Mutating a nanobody against a Marinilabiliaceae STAS domain-containing protein

Target, a STAS domain-containing protein from Marinilabiliaceae: MDTAFSVDVKHDKNQSKILISGELIINHICKIRESILDAVDFSNNLDIRITNPSSLDVTFIQLMSSVKKSFENKGKECTIEGMFSEEIHGLISNAGFNNLFKL

Starting nanobody: EVQLVESGGGLVQAGGSLRLSCAASGFTSSFKVAYWYRQAPGKEREWVAAILSEGRIKYADSVKGRFTISRDNSKNTVYLQMNSLKPEDTAVYYCNVEEWYFGPEPKDYWGQGTQVTVSS

Predicted structure:
């Protein structure tokens, strides 16, 4: 079984937590998007935790921004927290996305 | 220009049924996700149901088993069948659509709402 990424969800009262890891890149972005759609509860605030991804590119960053904006437009909070390697952390910082992620 | 028009609201006794419609127009292509929201007096707007283009469906816990969301892509219309209505369902019901699943610039389109009143 070859899975390039994982999306795991836990729903509590008024809050959902989603854990994302793996290869978070253009090659898998459509499937990652679908997995997030399956996982979310639109009644809840959303807490996304990205845990030690092996790779990450701008398409994933854009997806995270879009998820956050979609929830906020509907009156929900969305927070995104990342545990990144020094290399990926640098990429996010150099691209100017520090405000999107809670580093 | 994108327009959403909700209809089908009204006054109904508890235990009754209503069917809401949301007609969407002005899209260059069909929408990917449709939602129903509702807002009761003095309360924040809350999510009720969602339907995706592939027919995947989600409901809020408070309406699961009583409400059914559906869509007719040929008419760009979304429906909400509401059964076993309770006074707590009294609200203005809003249709909301998105062109893309979490697209790079999410464009939210909202209708004007339709009043549903459930008497005991």
């Amino acid at each position: 079984m070859d899975t390039a990424f994982s999306v795991d969800v836990k729903h509590d009262k008024n809050q959902s937590k989603i854990l994302i890891s793996g290869e978070l890149i253009i090659n898998h972005i459509c499937k990652i998007r679908e997995s997030i759609l399956d996982a979310v509860d639109f009644s809840n605030n959303l807490d996304i935790r990205i845990t030690n991804p092996s790779s990450l590119d701008v398409t994933f960053i854009q997806l995270m921004s879009s998820v956050k904006k979609s929830f906020e437009n509907k009156g929900k909070e969305c927070t995104i927290e990342g545990m990144f390697s020094e290399e990926i952390h640098g990429l996010i910082s150099n691209a100017g996305f520090n405000n999107l992620f809670k580093l | 220009e994108v327009q959403l028009v909700e209809s089908g609201g009204g006054l109904v006794q508890a235990g009754g049924s209503l069917r809401l419609s949301c007609a969407a127009s002005g899209f260059t292509s069909s929408f990917k996700v449709a939602y129903w929201y509702r807002q009761a007096p003095g309360k924040e707007r809350e999510w009720v149901a969602a339907i995706l283009s592939e027919g995947r469906i989600k409901y809020a816990d408070s309406v699961k088993g009583r409400f059914t969301i559906s869509r007719d892509n040929s008419k760009n219309t979304v429906y909400l069948q509401m059964n076993s209505l309770k006074p707590e369902d009294t609200a203005v019901y809003y249709c909301n659509v998105e062109e893309w699943y979490f697209g790079p610039e999410p464009k939210d389109y909202w209708g004007q709402g339709t009043q549903v009143t459930v008497s005991s």

The site spanned two target helices, one bearing R33, L37 and D38 and the other S66, K69, S70 and K74, along with the loop around F42. The nanobody's CDR2 lay against L37, D38 and F42, while CDR3 mostly followed the second helix. Residues are numbered sequentially along each chain, not by an antibody scheme. All structures and binding effects here were computed, and none was measured.

1. K58W/E98H changed two charged nanobody residues. K58 had hydrogen-bonded to the target backbone at L37, D38 and V40, while E98 had hydrogen-bonded to target S70 and formed a salt bridge with K74. The mutant ranked far below the starting design. It could not be placed reliably on the target, perhaps because neither replacement could reproduce those polar bonds.

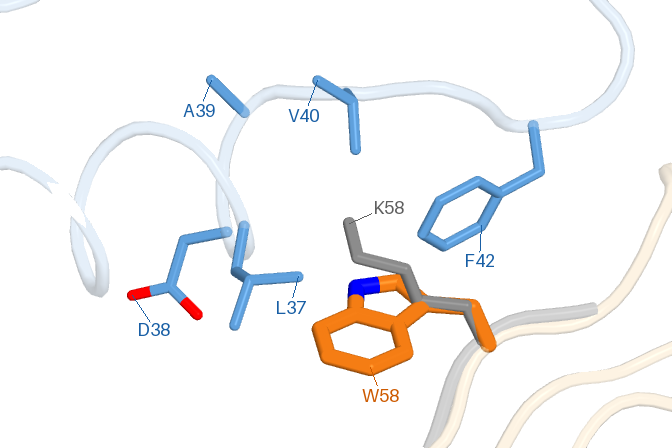
K58W is overlaid on the earlier pose near target L37, D38 and V40, with the old side chain gray, the new one orange and target residues blue. The close-ups each come from a single predicted structure, whose polar contacts are dashed; the text follows the consensus of the predictions, so the two can differ.

2. Y35F/K58L/D108Q altered K58 along with Y35, which had rested against target F42 and K74, and D108, which had bonded to N73 and K74. Predicted binding was far worse than for the starting design. No dependable complex emerged. Leucine's side chain cannot donate hydrogen bonds and glutamine cannot form a salt bridge, so either loss may have contributed.

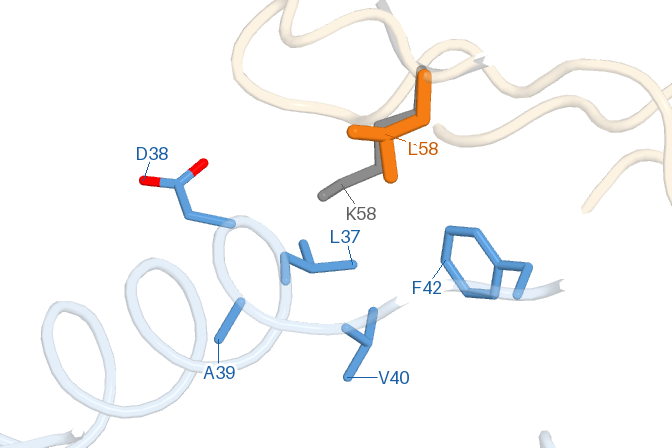
K58L is overlaid on the earlier pose beside target L37, D38, V40 and F42.

3. E98K/P106Y replaced the glutamate paired with target K74 and a CDR3 proline that had leaned on K69. The pair was expected to reduce affinity sharply, and the starting design stayed. The binding geometry was uncertain, but a lysine facing target K74 would plausibly turn attraction into repulsion.

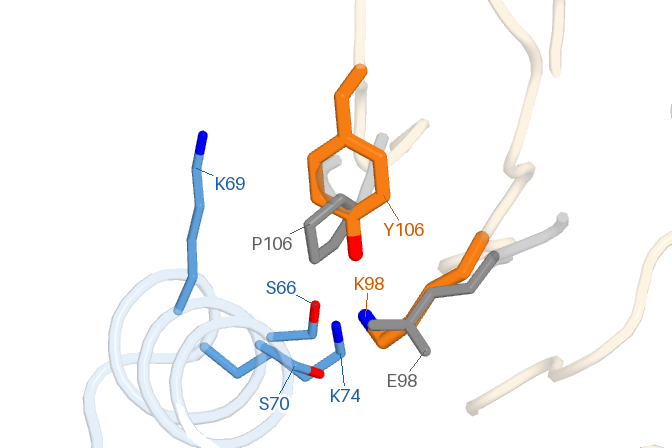
P106Y and E98K are overlaid on the earlier pose near target K69, S70 and K74.

4. R56Y/F102M changed the CDR2 arginine salt-bridged to target D38 and a CDR3 phenylalanine lying against L37, S66, V67, S70 and F71. This mutant ranked far lower than the start. Its position on the target was unresolved, and losing either the charge pair or the broad aromatic contact could have been responsible.

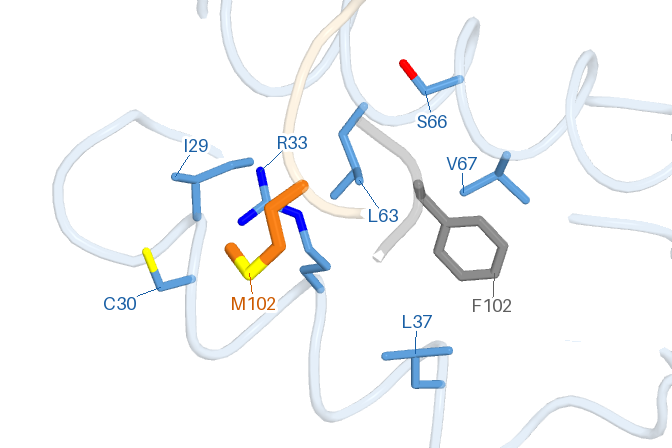
F102M is overlaid on the earlier pose among target L37, L63, S66 and V67.

5. P106R changed only the proline beside target K69. Predicted binding was about the same, so the starting design was retained. The arginine lay against target S70 instead, suggesting that the proline ring was not essential.

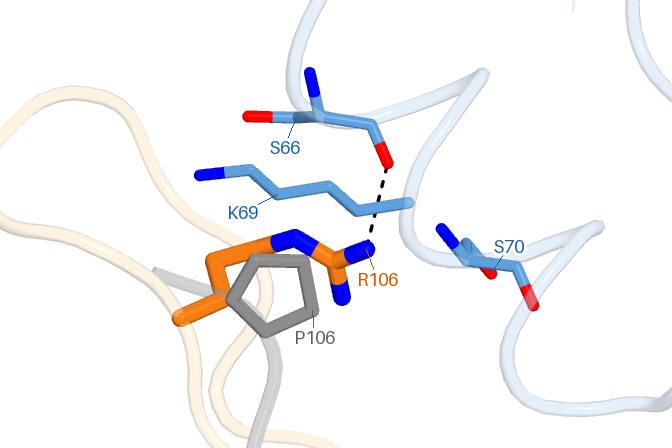
P106R is shown with target S66, K69 and S70.

6. R56Y/G103L replaced the partner of target D38 and a CDR3 glycine whose backbone had hydrogen-bonded to S66. The modelled interaction got weaker than the starting one. L103 kept the backbone bond, but Y56 found no lasting contact, and nearby K58 lost its bond to target L37 and its packing against D38. A loosened hold around D38 was a likely cause, though the mutations were not separated.

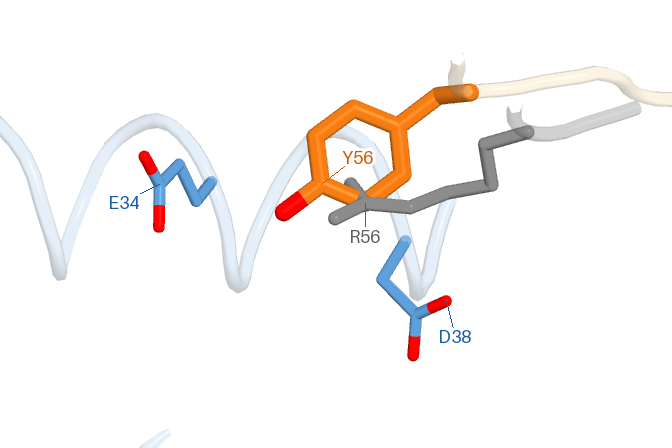
R56Y is shown with target E34 and D38.

7. A50K lengthened a small CDR2 residue that had touched target F42. It was expected to hurt binding greatly and was dropped. No trustworthy pose was obtained. A long, charged side chain probably fitted poorly where a methyl group had met the aromatic ring.

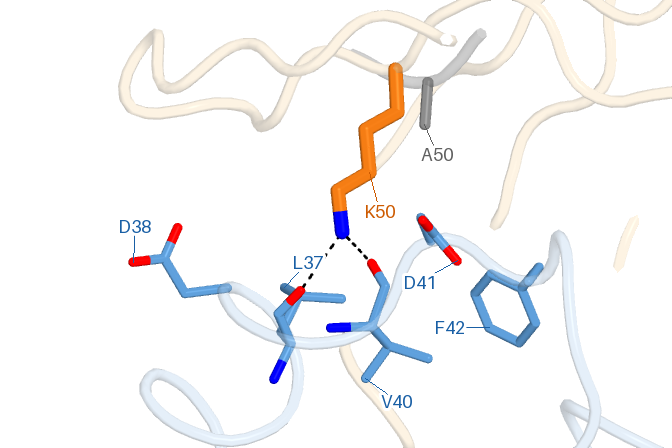
A50K is shown near target V40, D41 and F42.

8. Y35F/P104G removed a hydroxyl from the CDR1 ring against target F42 and K74 and replaced a CDR3 proline that had only grazed S66. The mutant was predicted to bind better and became the best design so far. F35 kept the ring contacts, G104 made a backbone hydrogen bond to S66, and nanobody P106 reached S70, although N96 lost its bond to K74. Glycine's flexibility may have let the loop settle against the helix.

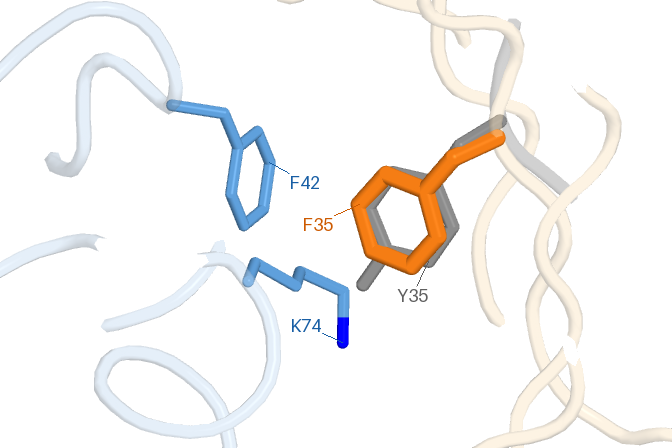
Y35F is shown with target F42 and K74.

9. G104E/P106R changed that new glycine, bonded to target S66, and the proline now touching S66, K69 and S70. The mutant ranked below the best design so far. E104 had no stable contact and R106 touched only S66, though nanobody N96 regained its bond to K74. Since P106R alone had been neutral in the starting design, G104E was the likelier cause.

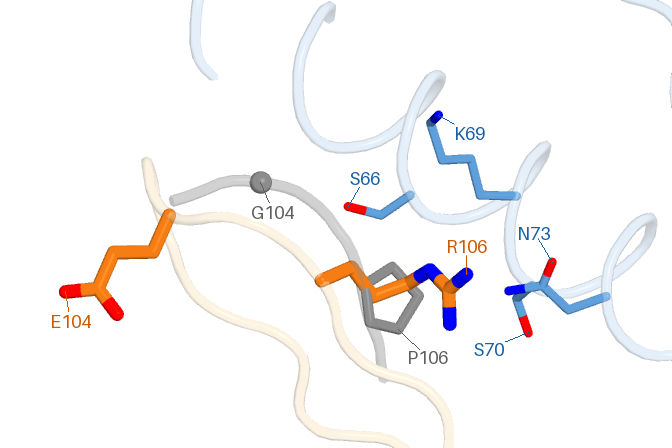
P106R and G104E are shown with target S66, K69, S70 and N73.

10. F31D replaced a CDR1 phenylalanine that had made no consistent target contact. The mutation was expected to enhance affinity and was carried forward. D31 formed a salt bridge with target R33, which also gained a hydrogen bond from nanobody S53. Nanobody E98 and W100 picked up packing against S70 and S66, respectively, while K58 lost its bond to L37. The gain probably came from giving R33 a partner of opposite charge.

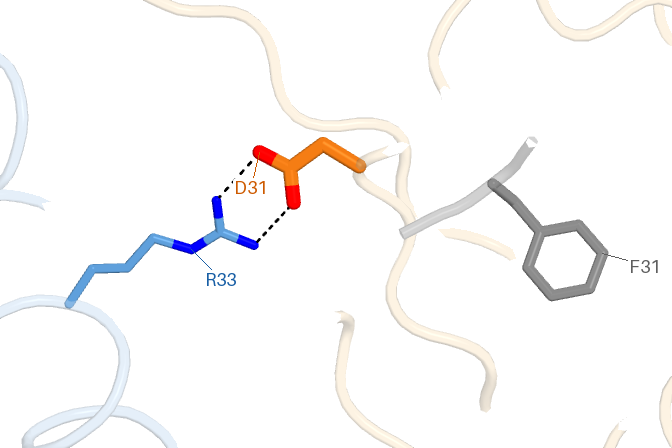
F31D is shown beside target R33, with the old nanobody overlaid on the new pose.

11. R56A/P106G trimmed the arginine paired with target D38 and the proline against S66 and S70. The modelled interaction became far weaker than that of the best design so far. A56 scarcely reached D38, G106 had no persistent contact, and nanobody L52 and K58 lost packing against F42 and D38. New contacts from W100 and F102 apparently could not make up for shrinking side chains on both sides of the interface.

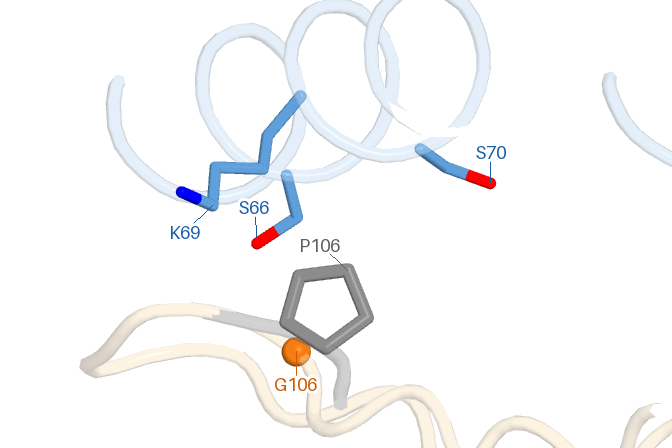
P106G is shown with target S66, K69 and S70.

12. D31Y/E98D/P106I altered the salt-bridge partners of target R33 and K74, plus the proline against S66 and S70. The mutant ranked far lower and was set aside. Y31 lay against R33 and made a backbone hydrogen bond, D98 kept the bonds to S70 and K74, and I106 touched S65, S66 and K69. Losing the R33 charge pair and some CDR2 packing may have mattered, but the contacts did not clearly explain so large a drop.

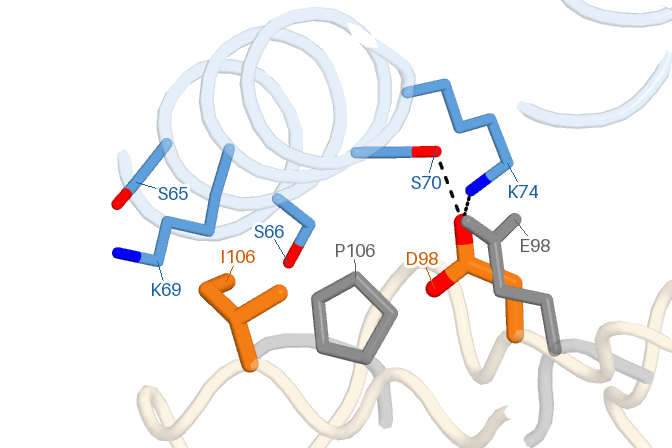
P106I and E98D are shown with target S65, S66, K69, S70 and K74.

13. E105R/P106L changed adjacent CDR3 residues, the glutamate resting on target K69 and the proline on S66 and S70. Together they were expected to help binding, and both were kept. R105 reached target Q62 and L106 retained the proline's partners. Nanobody W100 gained L63 and K58 recovered its bond to L37, while L52, S53 and E98 each lost a contact. The benefit may have come from reseating the loop, and neither mutation could be credited alone.

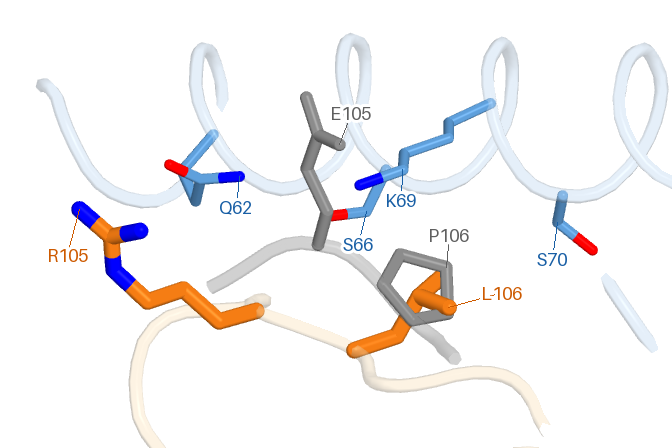
P106L and E105R are shown with target Q62, S66, K69 and S70.

14. D108I replaced a CDR3 aspartate salt-bridged to target K74. The ranking was essentially unchanged, and the mutation was not adopted. I108 lay against target K69 and N73, nanobody L106 gained a backbone hydrogen bond to K69, and framework W110 bonded to N73. These gains seemed to balance the lost charge pair.

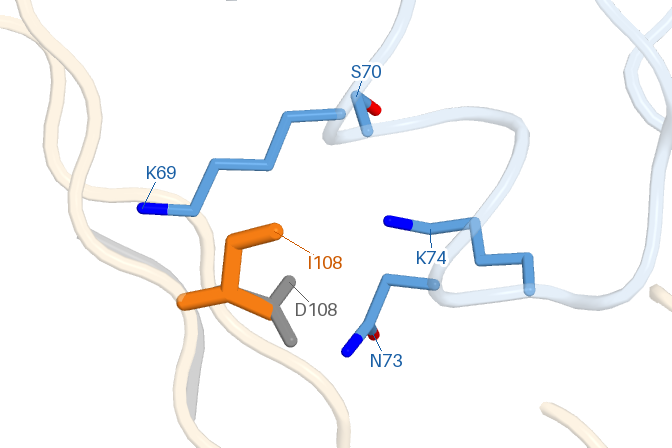
D108I is shown with target K69, S70, N73 and K74.

15. F35Y/E98D/D108I changed three nanobody residues around target K74: the ring that also touched F42, and both acids salt-bridged to the lysine. The modelled interaction got stronger, making this the best design so far. Y35 kept its packing, D98 held S70 and K74, and I108 met K69 and N73. Nanobody W110 bonded to N73 and L52 regained F42. Because D108I alone had been neutral, the restored hydroxyl, the shorter acid or the combination probably supplied the gain.

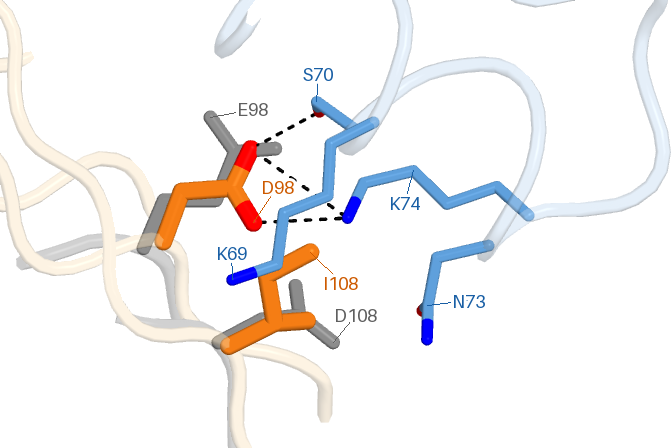
D108I and E98D are shown with target K69, S70, N73 and K74.

16. G104T added a side chain where the nanobody backbone had bonded to target S66. Predicted affinity hardly moved, so glycine stayed. T104 preserved the bond and touched target I29, T59, Q62 and L63, but nanobody W100 lost L37 and F102 lost I26. The loop appeared to trade one set of contacts for another.

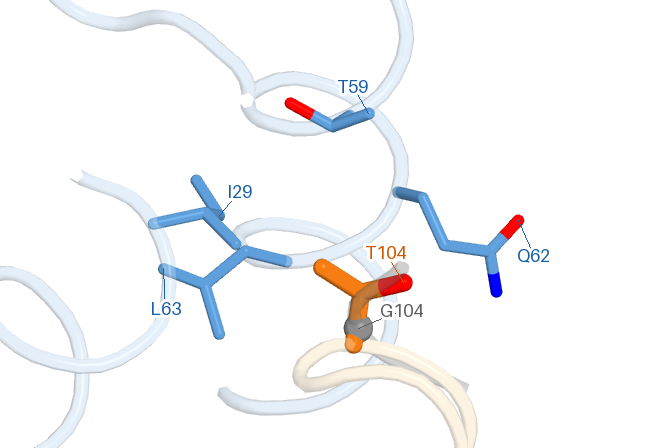
G104T is shown with target I29, T59, Q62 and L63.

17. G103F/R105N changed two CDR3 residues in light contact with the target, G103 at T59 and Q62, and R105 at Q62 and S66. The mutant was predicted to bind worse than the best design so far. F103 only brushed Q62, and N105 had no steady partner. Nanobody D31 lost its salt bridge to R33 and F102 left I26, suggesting that the disturbance spread beyond the mutated sites.

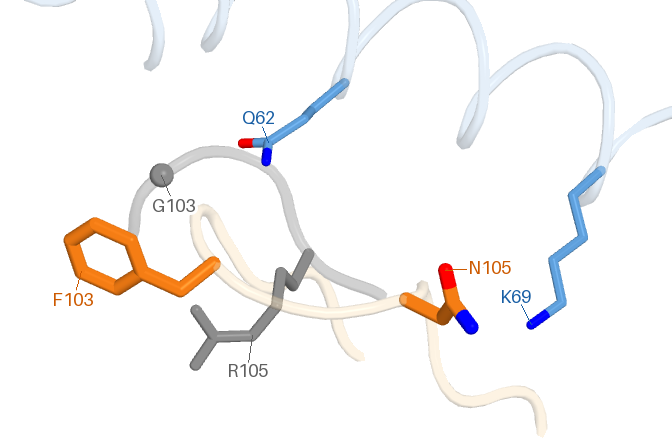
G103F and R105N are shown near target Q62 and K69, with the old nanobody overlaid on the new pose.

Mutant 15 was the best overall. It carried F31D/E98D/P104G/E105R/P106L/D108I, with position 35 back to tyrosine, and it ranked far above the start with a confidently predicted interface.

Final nanobody: EVQLVESGGGLVQAGGSLRLSCAASGFTSSDKVAYWYRQAPGKEREWVAAILSEGRIKYADSVKGRFTISRDNSKNTVYLQMNSLKPEDTAVYYCNVDEWYFGGRLKIYWGQGTQVTVSS

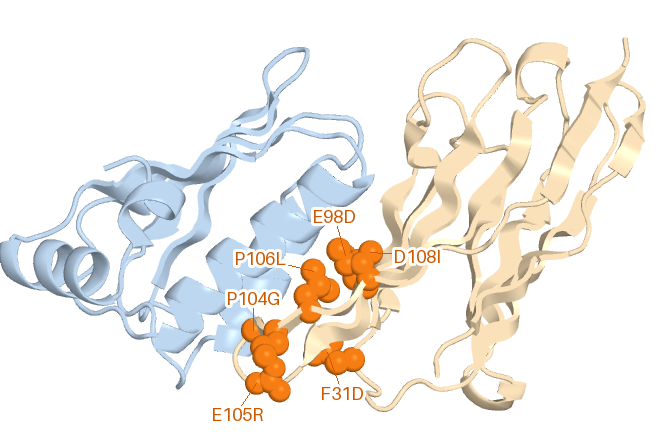
The whole final complex is shown with the target pale blue, the nanobody pale orange and the side chains that differ from the start as orange spheres.

The predictions favored a nanobody that matched the target's charges, with D31 facing R33, R56 facing D38 and an acid at 98 engaging S70 and K74, while K58 bonded to the target backbone. Around target F42, they favored an aromatic ring at nanobody position 35 and a small residue at 50, alongside W47 and L52. In the preferred CDR3, W100 covered the hydrophobic patch of target L37, L63 and V67, and L106 and I108 lay along the helix. Either glycine or threonine at 104 allowed the backbone bond to S66.

The clearest thing to avoid was lysine at nanobody position 50. The predictions also disfavored mutants that replaced D31, R56 or K58, removed the acid at 98, or put bulk at 103 or glutamate at 104, although each of those changes came with others. Extra contacts alone did not reliably improve predicted binding when existing ones were given up in exchange.